Shaping a nanobody against pyridoxal 5'-phosphate synthase

A threonine on a loop of the target stood out in this site, with three binder side chains gathered around it. The target was pyridoxal 5'-phosphate synthase from Galerucinae, possibly a single domain of it, and the binder was a nanobody. All structures and outcomes here were computed, and nothing was measured in a laboratory.

Target sequence: MLLGNKTFSSFIGYFSIKRLLTMEESSGLSFINLKDSISPFELVAEWFQEAAKFGITSHFFNLATCKKSGEVSNRSLLLHDFVNNSFRFITSEKSLKGHDMDENPNVAACFLLKYLNDEKSPVIRQIRCQGSVIKLPYEETAKYYEKDPLFSQIRSHICKQGEKVDWNELKVKHDELLKQVKSGLKLKMPEYQVGYEIHPRCFDFYHSIGSEIADRIIFEKSSDGSWSFHRVAT

Starting nanobody: QVQLQESGGGLVQPGGSLRLSCAASGSDLSISPVGWYRQAPGKQREPVAISLFSTFTSYAEPVKGRFTISRDNAQNKVYLQMNSLKPEDTAVYYCWLSDFYFGGESWGQGTQVTVSS

Predicted structure:
Amino acid sequence: MLLGNKTFSSFIGYFSIKRLLTMEESSGLSFINLKDSISPFELVAEWFQEAAKFGITSHFFNLATCKKSGEVSNRSLLLHDFVNNSFRFITSEKSLKGHDMDENPNVAACFLLKYLNDEKSPVIRQIRCQGSVIKLPYEETAKYYEKDPLFSQIRSHICKQGEKVDWNELKVKHDELLKQVKSGLKLKMPEYQVGYEIHPRCFDFYHSIGSEIADRIIFEKSSDGSWSFHRVAT
Amino acid sequence: QVQLQESGGGLVQPGGSLRLSCAASGSDLSISPVGWYRQAPGKQREPVAISLFSTFTSYAEPVKGRFTISRDNAQNKVYLQMNSLKPEDTAVYYCWLSDFYFGGESWGQGTQVTVSS
Repeated sequence: MLLGNKTFSSFIGYFSIKRLLTMEESSGLSFINLKDSISPFELVAEWFQEAAKFGITSHFFNLATCKKSGEVSNRSLLLHDFVNNSFRFITSEKSLKGHDMDENPNVAACFLLKYLNDEKSPVIRQIRCQGSVIKLPYEETAKYYEKDPLFSQIRSHICKQGEKVDWNELKVKHDELLKQVKSGLKLKMPEYQVGYEIHPRCFDFYHSIGSEIADRIIFEKSSDGSWSFHRVAT
Repeated sequence: QVQLQESGGGLVQPGGSLRLSCAASGSDLSISPVGWYRQAPGKQREPVAISLFSTFTSYAEPVKGRFTISRDNAQNKVYLQMNSLKPEDTAVYYCWLSDFYFGGESWGQGTQVTVSS
């Protein structure tokens, strides 16, 4: 249950009853407040910072990839870093998404941020972008890989992503590798684990609070490298 | 398990400076969300400064321009430089860390900062 306005703190019982008896839906318009000349990357950072204050600190995002033929697929991935105005992640180059990005570097990403604010109202935000990917050097990628949890590192060695597998055979491979790691083996990042960096050319920011109609702002990169924005209907 | 140890608190006159330090073990700080929170007597714990990803920082409005968060990844430490201190900054300051993969929160034991003449 969402808490309503703070009007009768000394009458908590009355406020609670009034809130329940008036379960009528409200309406309104949400608002993204922007400074003139703000870059979209400053807004990305602001929204990640706000989410972190409310406990949203691990970001799985949806990545859409496309073959040259036009066949699209998507999946959720962990965001490893936001740095140099770019989003970084690690995946297998031999996966479907790896093959797609090899033939068509154009991608779309969607970050969903959902939490309750200080007033206990639900906040729903999306950071959507389109851009292209480039590969990171092995050594730079390895620094992220080394920080991944053990099970993710083991997965990179024993799983051929997307291929048919017998669960019991996989369990044997897993248990054998885990035993070696516990005996001192240090896992090295496989060559087919590749870091990618998304370089956005446009953004689509979506923001709503409670029962309000979302506000939505598009940023587009101009030919001179600057960013312009405009508000659009949701 | 992640362990966080703060130091550098104390008594300081208004207008003075302090530097808080937080040493982390059991986690690498380089890309993990880290920060400083504070709790004044009778108030809720509130964010002061948060560093996200490898380079991004944010500050609560009352401390902007006066406080600076920084990381020393080689020593696995995070700092809070507090300048132009005011009596309103009196609080217990807590180091905060979250895991970039699993989320969650880890807290230090806190260090007292008292700004009084």

Numbering runs sequentially along each chain, not by an antibody scheme. At the start, CDR1 lay against target Tyr144 and Lys147, CDR2 covered the helix bearing Phe48 and the strand bearing Asp81, and CDR3 reached from Thr57 to Phe151. Each trial was built on and compared with the best design so far, called the reference.

Trial 1 made G103E in CDR3, where the glycine only grazed target Thr57 and Ser58. Under G103E, predicted affinity fell sharply. The variant could not be placed reliably on the target. The loop may have needed glycine's small size or backbone freedom.

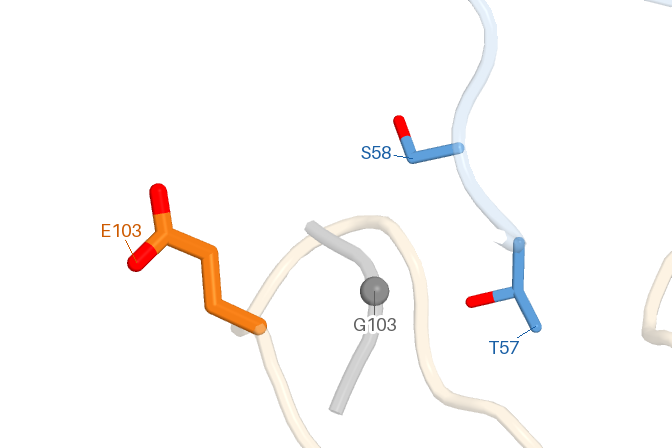
G103E laid onto the reference pose near target Thr57 and Ser58, with the old side chain gray, the new one orange and target residues blue. The close-ups each come from a single predicted structure, whose polar contacts are dashed; the text goes by what most predictions agree on, which may be fewer bonds.

Trial 2 combined L52F/T55V/T57R. Binder Leu52 rested on target Phe48, Gln49 and Ala52, Thr55 brushed target Val83, and binder Thr57 hydrogen-bonded through its backbone to Gln49. These CDR2 substitutions weakened predicted binding. Phe52 and Arg57 kept the old contacts and Val55 made no lasting one, while binder Trp96 lost its packing and Ser98 its hydrogen bond with target Thr57. Added bulk may have shifted the binder, but no single substitution could be blamed.

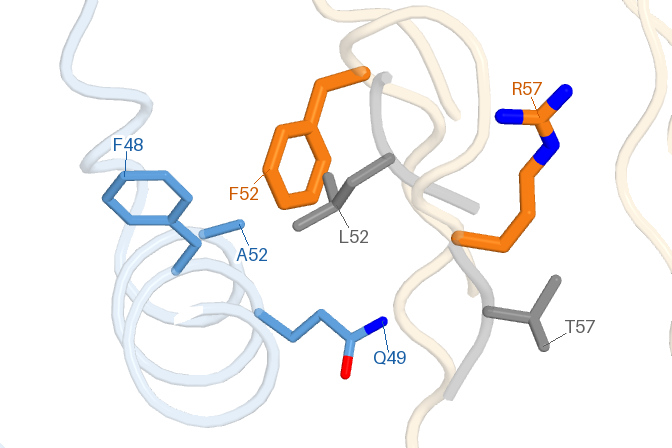
L52F and T57R beside target Phe48, Gln49 and Ala52.

Trial 3 changed all three CDRs with P33F/F53M/S98R. Pro33 and Ser98 met target Thr57, and Phe53 sat among target Phe48, Leu79, Asp81 and Phe82. In this variant, modelled recognition was far poorer than in the reference. No dependable pose emerged. Two large side chains could have crowded the threonine, although their effect was inseparable from the loss of the ring at 53.

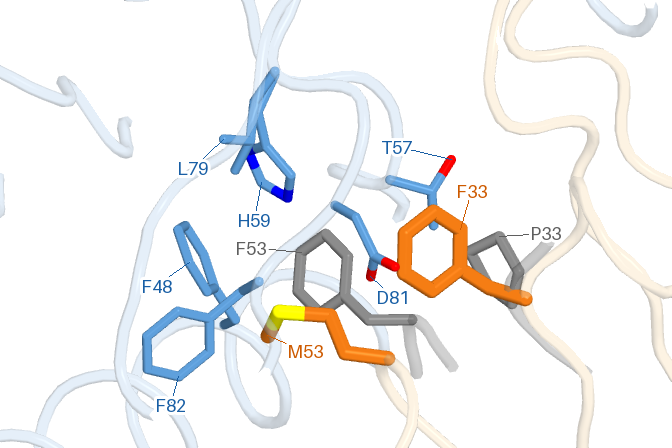
F53M and P33F laid onto the reference pose, with target Phe48, Thr57, Leu79 and Phe82.

Trial 4 made F102E in CDR3, replacing a ring that lay on target Pro149 and Phe151. Under F102E, computed affinity dropped steeply, and the binder's position became uncertain. A carboxylate is costly to strip of water and was probably a poor partner for this nonpolar patch.

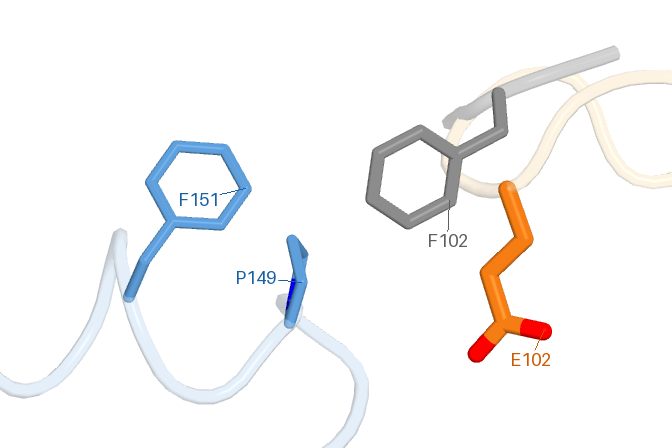
F102E laid onto the reference pose beside target Pro149 and Phe151.

Trial 5 made F100L. Phe100 touched target Leu78 and Lys147, and its backbone hydrogen-bonded to target Ser58. This CDR3 substitution left predicted binding about as it was and was not kept. Leu100 retained the hydrogen bond but lost both packing contacts, suggesting that the ring contributed little.

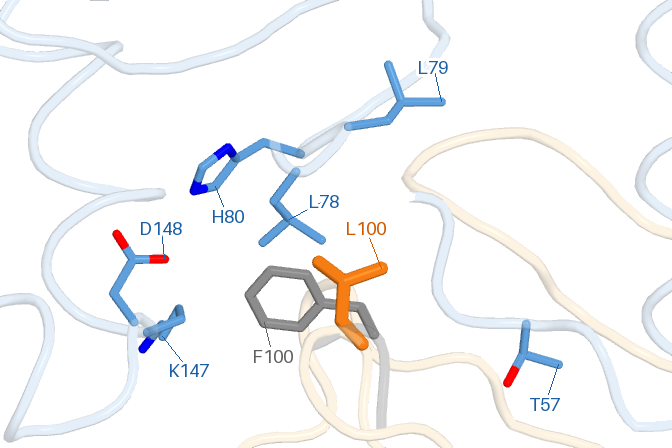
F100L with target Leu78, His80 and Lys147.

Trial 6 made G103R, at the glycine skirting target Thr57 and Ser58. In the G103R variant, predicted recognition was much poorer than in the reference, with no trustworthy pose. Since both charges had now done harm, size or backbone geometry seemed a likelier cause than the sign of the charge.

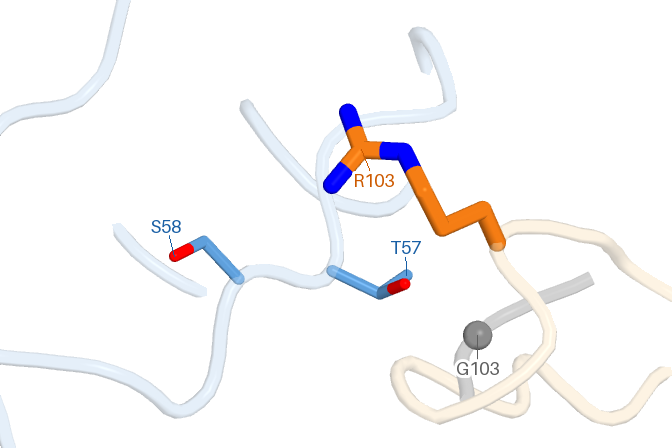
G103R near target Thr57 and Ser58.

Trial 7 made S98T in CDR3, where the serine packed against target Thr57 and hydrogen-bonded to it. Under S98T, expected affinity moved downward. Thr98 touched target Gly55 and Thr57 but lacked the hydrogen bond, and binder Pro33 lost its contact with that threonine. The extra methyl group may have turned the hydroxyl away in a tight space.

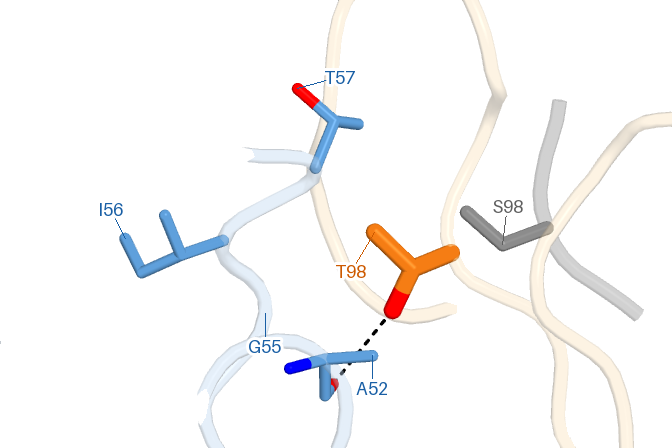
S98T with target Ala52, Gly55, Ile56 and Thr57.

Trial 8 made Y101D. Tyr101 nestled among target Phe60, Leu78, Pro149 and Phe151, with a backbone hydrogen bond to target Ser58. This CDR3 substitution greatly weakened modelled binding and left no credible placement. A short, charged aspartate presumably could not fill the hydrophobic hollow.

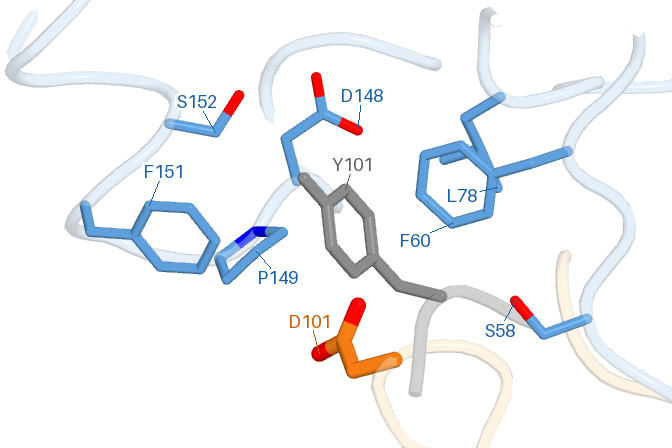
Y101D laid onto the reference pose among target Phe60, Leu78, Pro149 and Phe151.

Trial 9 made L52I in CDR2, at the leucine facing target Phe48, Gln49 and Ala52. In the L52I variant, predicted recognition improved, and it became the reference. Ile52 kept Phe48 and Gln49, and binder Ile50 reached target Lys53. Gln49 exchanged its hydrogen bond with binder Thr57 for bonds with binder Phe56 and Ser58. Branching nearer the backbone may have seated CDR2 better along the helix.

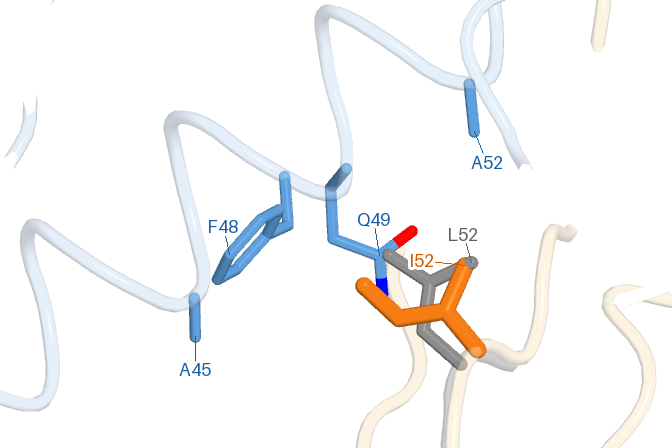
L52I against target Ala45, Phe48, Gln49 and Ala52.

Trial 10 made D99R in CDR3, where the aspartate had only glancing contact with target Thr57 and Ser58. Under D99R, predicted affinity fell a long way, and no reliable pose remained. The contacts did not explain this, though the aspartate may have supported the loop's own shape.

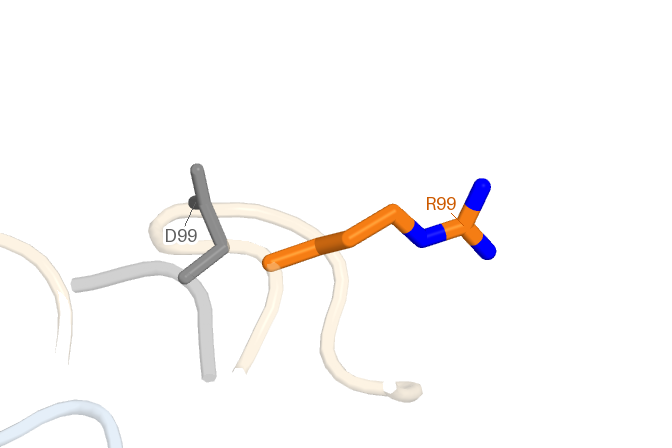
D99R, with no target residue near enough to be drawn.

Trial 11 made F56L. In the reference, Phe56 lay on target Ala45 and Phe82 and bonded through its backbone to Gln49. This CDR2 substitution strengthened predicted binding and was carried forward with L52I. Leu56 kept both packing partners, while Gln49 returned to the backbone of binder Thr57 and lost its bonds to binder positions 56 and 58. A smaller hydrophobic side chain perhaps fitted this surface more easily.

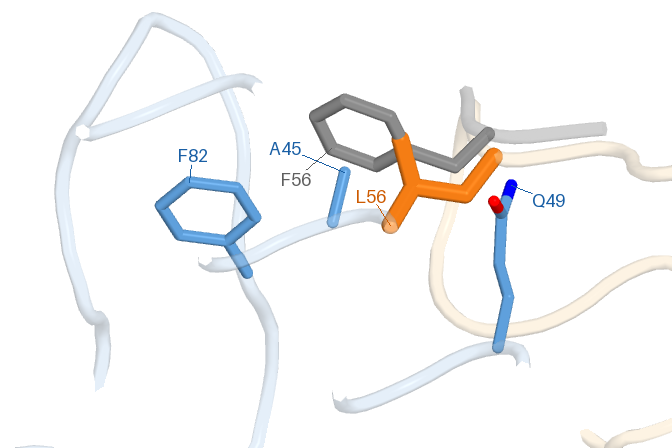
F56L beside target Ala45, Gln49 and Phe82.

Trial 12 made P33A in CDR1, where the proline leaned on target Thr57. In the P33A variant, computed recognition was far poorer than in the reference. Ala33 still touched the threonine, but binder Trp96 no longer did, and binder Ile31 and Ile52 lost target Lys147 and Gln49, respectively. Proline restricts the backbone and probably helped hold these residues in position.

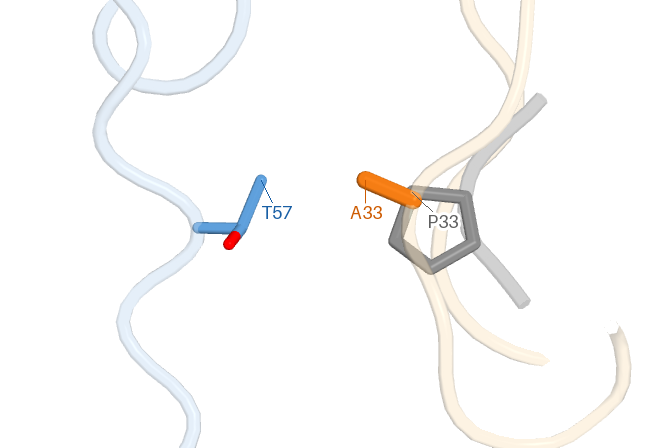
P33A next to target Thr57.

Trial 13 applied G103E to the reference carrying L52I/F56L, whose glycine still only skimmed target Thr57 and Ser58. Under G103E, predicted affinity declined, though less steeply than in trial 1. Glu103 packed against target Ser58, but binder Ser98 lost its hydrogen bond to target Thr57, and CDR2 contacts rearranged. Making room for a side chain apparently cost more than the new contact returned.

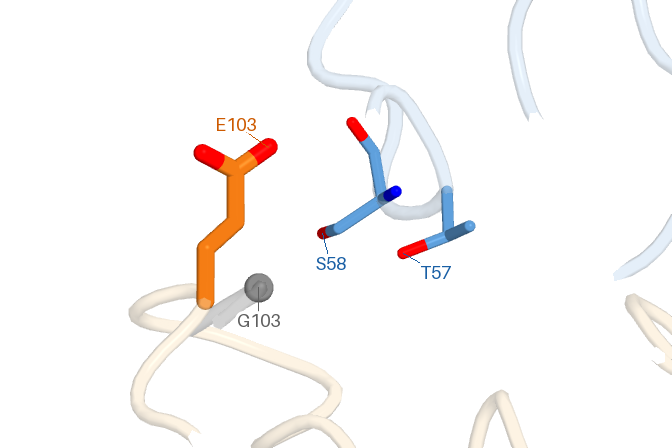
G103E with target Thr57 and Ser58.

Trial 14 combined D28N/T57V/F100L. Asp28 formed a salt bridge with target Lys147, binder Thr57 made its backbone bond to Gln49, and Phe100 contacted target Ser58, Leu78 and Lys147. These substitutions, one in each CDR, strengthened modelled binding, and all were kept. Asn28 bonded to Lys147 through its backbone, Val57 and Leu100 retained their backbone bonds, and Leu100 still touched Leu78. Binder Ser30 gained contact with Lys147, and Ile31 traded that lysine for target His80. CDR1 may have settled more favorably, but no substitution could take the credit alone, and F100L had been neutral in an earlier background.

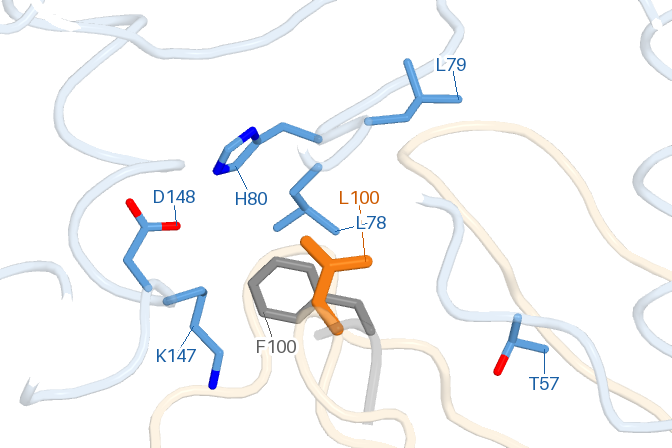
F100L among target Leu78, His80 and Lys147.

Trial 15 made F53M alone in CDR2, where the ring now touched target Phe48, His59, Leu79, His80, Asp81 and Phe82. In the F53M variant, predicted recognition was poorer than in the reference. Met53 lost both histidines, and binder Tyr101 lost its backbone bond to target Ser58. A thin, flexible chain probably filled the pocket less well than a flat ring.

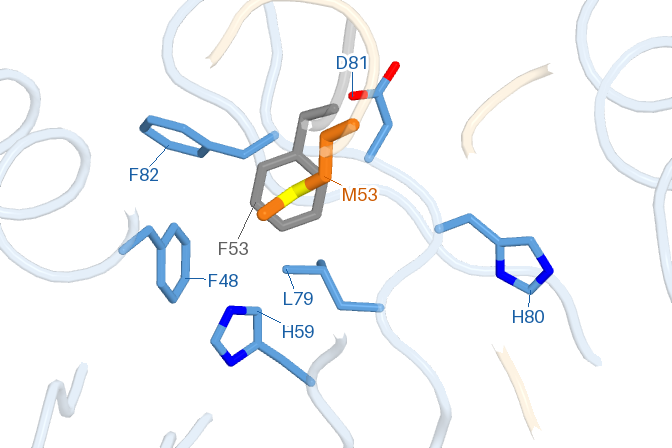
F53M amid target Phe48, His59, Leu79, His80, Asp81 and Phe82.

Trial 16 combined I52L/L100F/G103S. Ile52 touched target Phe48, Ala52 and Thr57, Leu100 met target Leu78 and Ser58, and Gly103 scarcely reached that serine. Under these substitutions, computed affinity moved downward. Leu52 lost Phe48, Phe100 regained Lys147, and Ser103 added no contact. Binder Ile31 and Phe53 also lost target His80, and Tyr101 lost its backbone bond. Earlier trials pointed toward positions 52 and 103, but this one did not separate the causes.

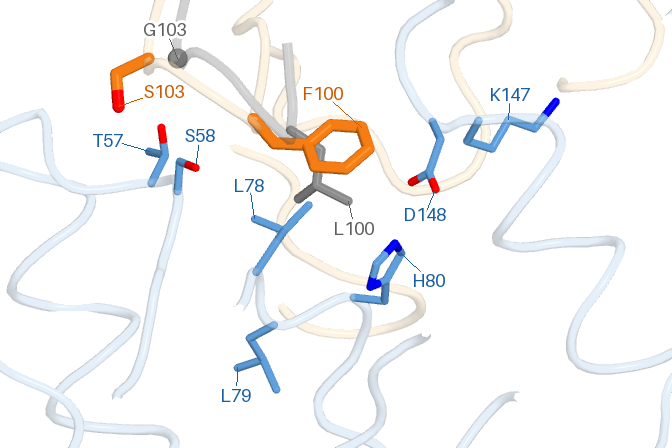
L100F and G103S with target Thr57, Ser58, Leu78 and Lys147.

The best design overall came from trial 14 and carried D28N/L52I/F56L/T57V/F100L. It was predicted to bind far better than the start, with a confidently modelled interface.

Final nanobody: QVQLQESGGGLVQPGGSLRLSCAASGSNLSISPVGWYRQAPGKQREPVAISIFSTLVSYAEPVKGRFTISRDNAQNKVYLQMNSLKPEDTAVYYCWLSDLYFGGESWGQGTQVTVSS

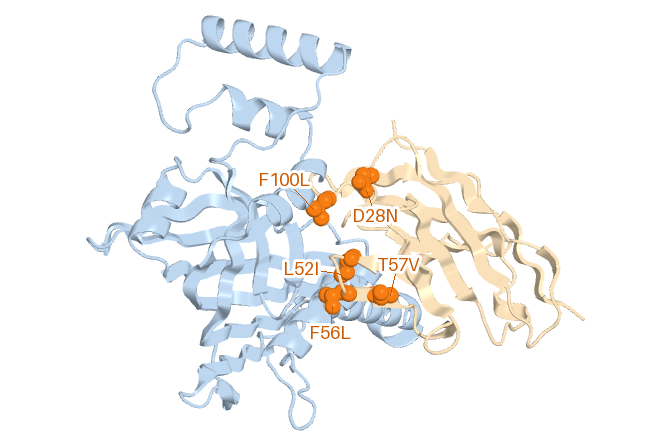
The whole final complex, with the target pale blue, the binder pale orange and the side chains that differ from the start as orange spheres.

The predictions favored aromatic anchors on this target's hydrophobic patches: binder Phe53 in the pocket around Phe48 and Phe82, Tyr101 against Phe60 and Leu78, and Phe102 on Pro149 and Phe151. Along the target helix they preferred medium aliphatic side chains, with isoleucine at binder position 52 and leucine at 56, while leucine sufficed at 100. Around target Thr57 they favored rigid Pro33 and the small hydroxyl side chain of Ser98. The best model also held hydrogen bonds from CDR1 to target Lys147, from CDR2 to target Gln49 and Asp81, and from the CDR3 backbone to target Ser58, although Asn28 and Val57 were supported only as part of a combination. The changes to avoid, by these predictions, were acidic residues at binder positions 101 and 102, methionine at 53, alanine at 33, threonine at 98, arginine at 99, and replacement of Gly103.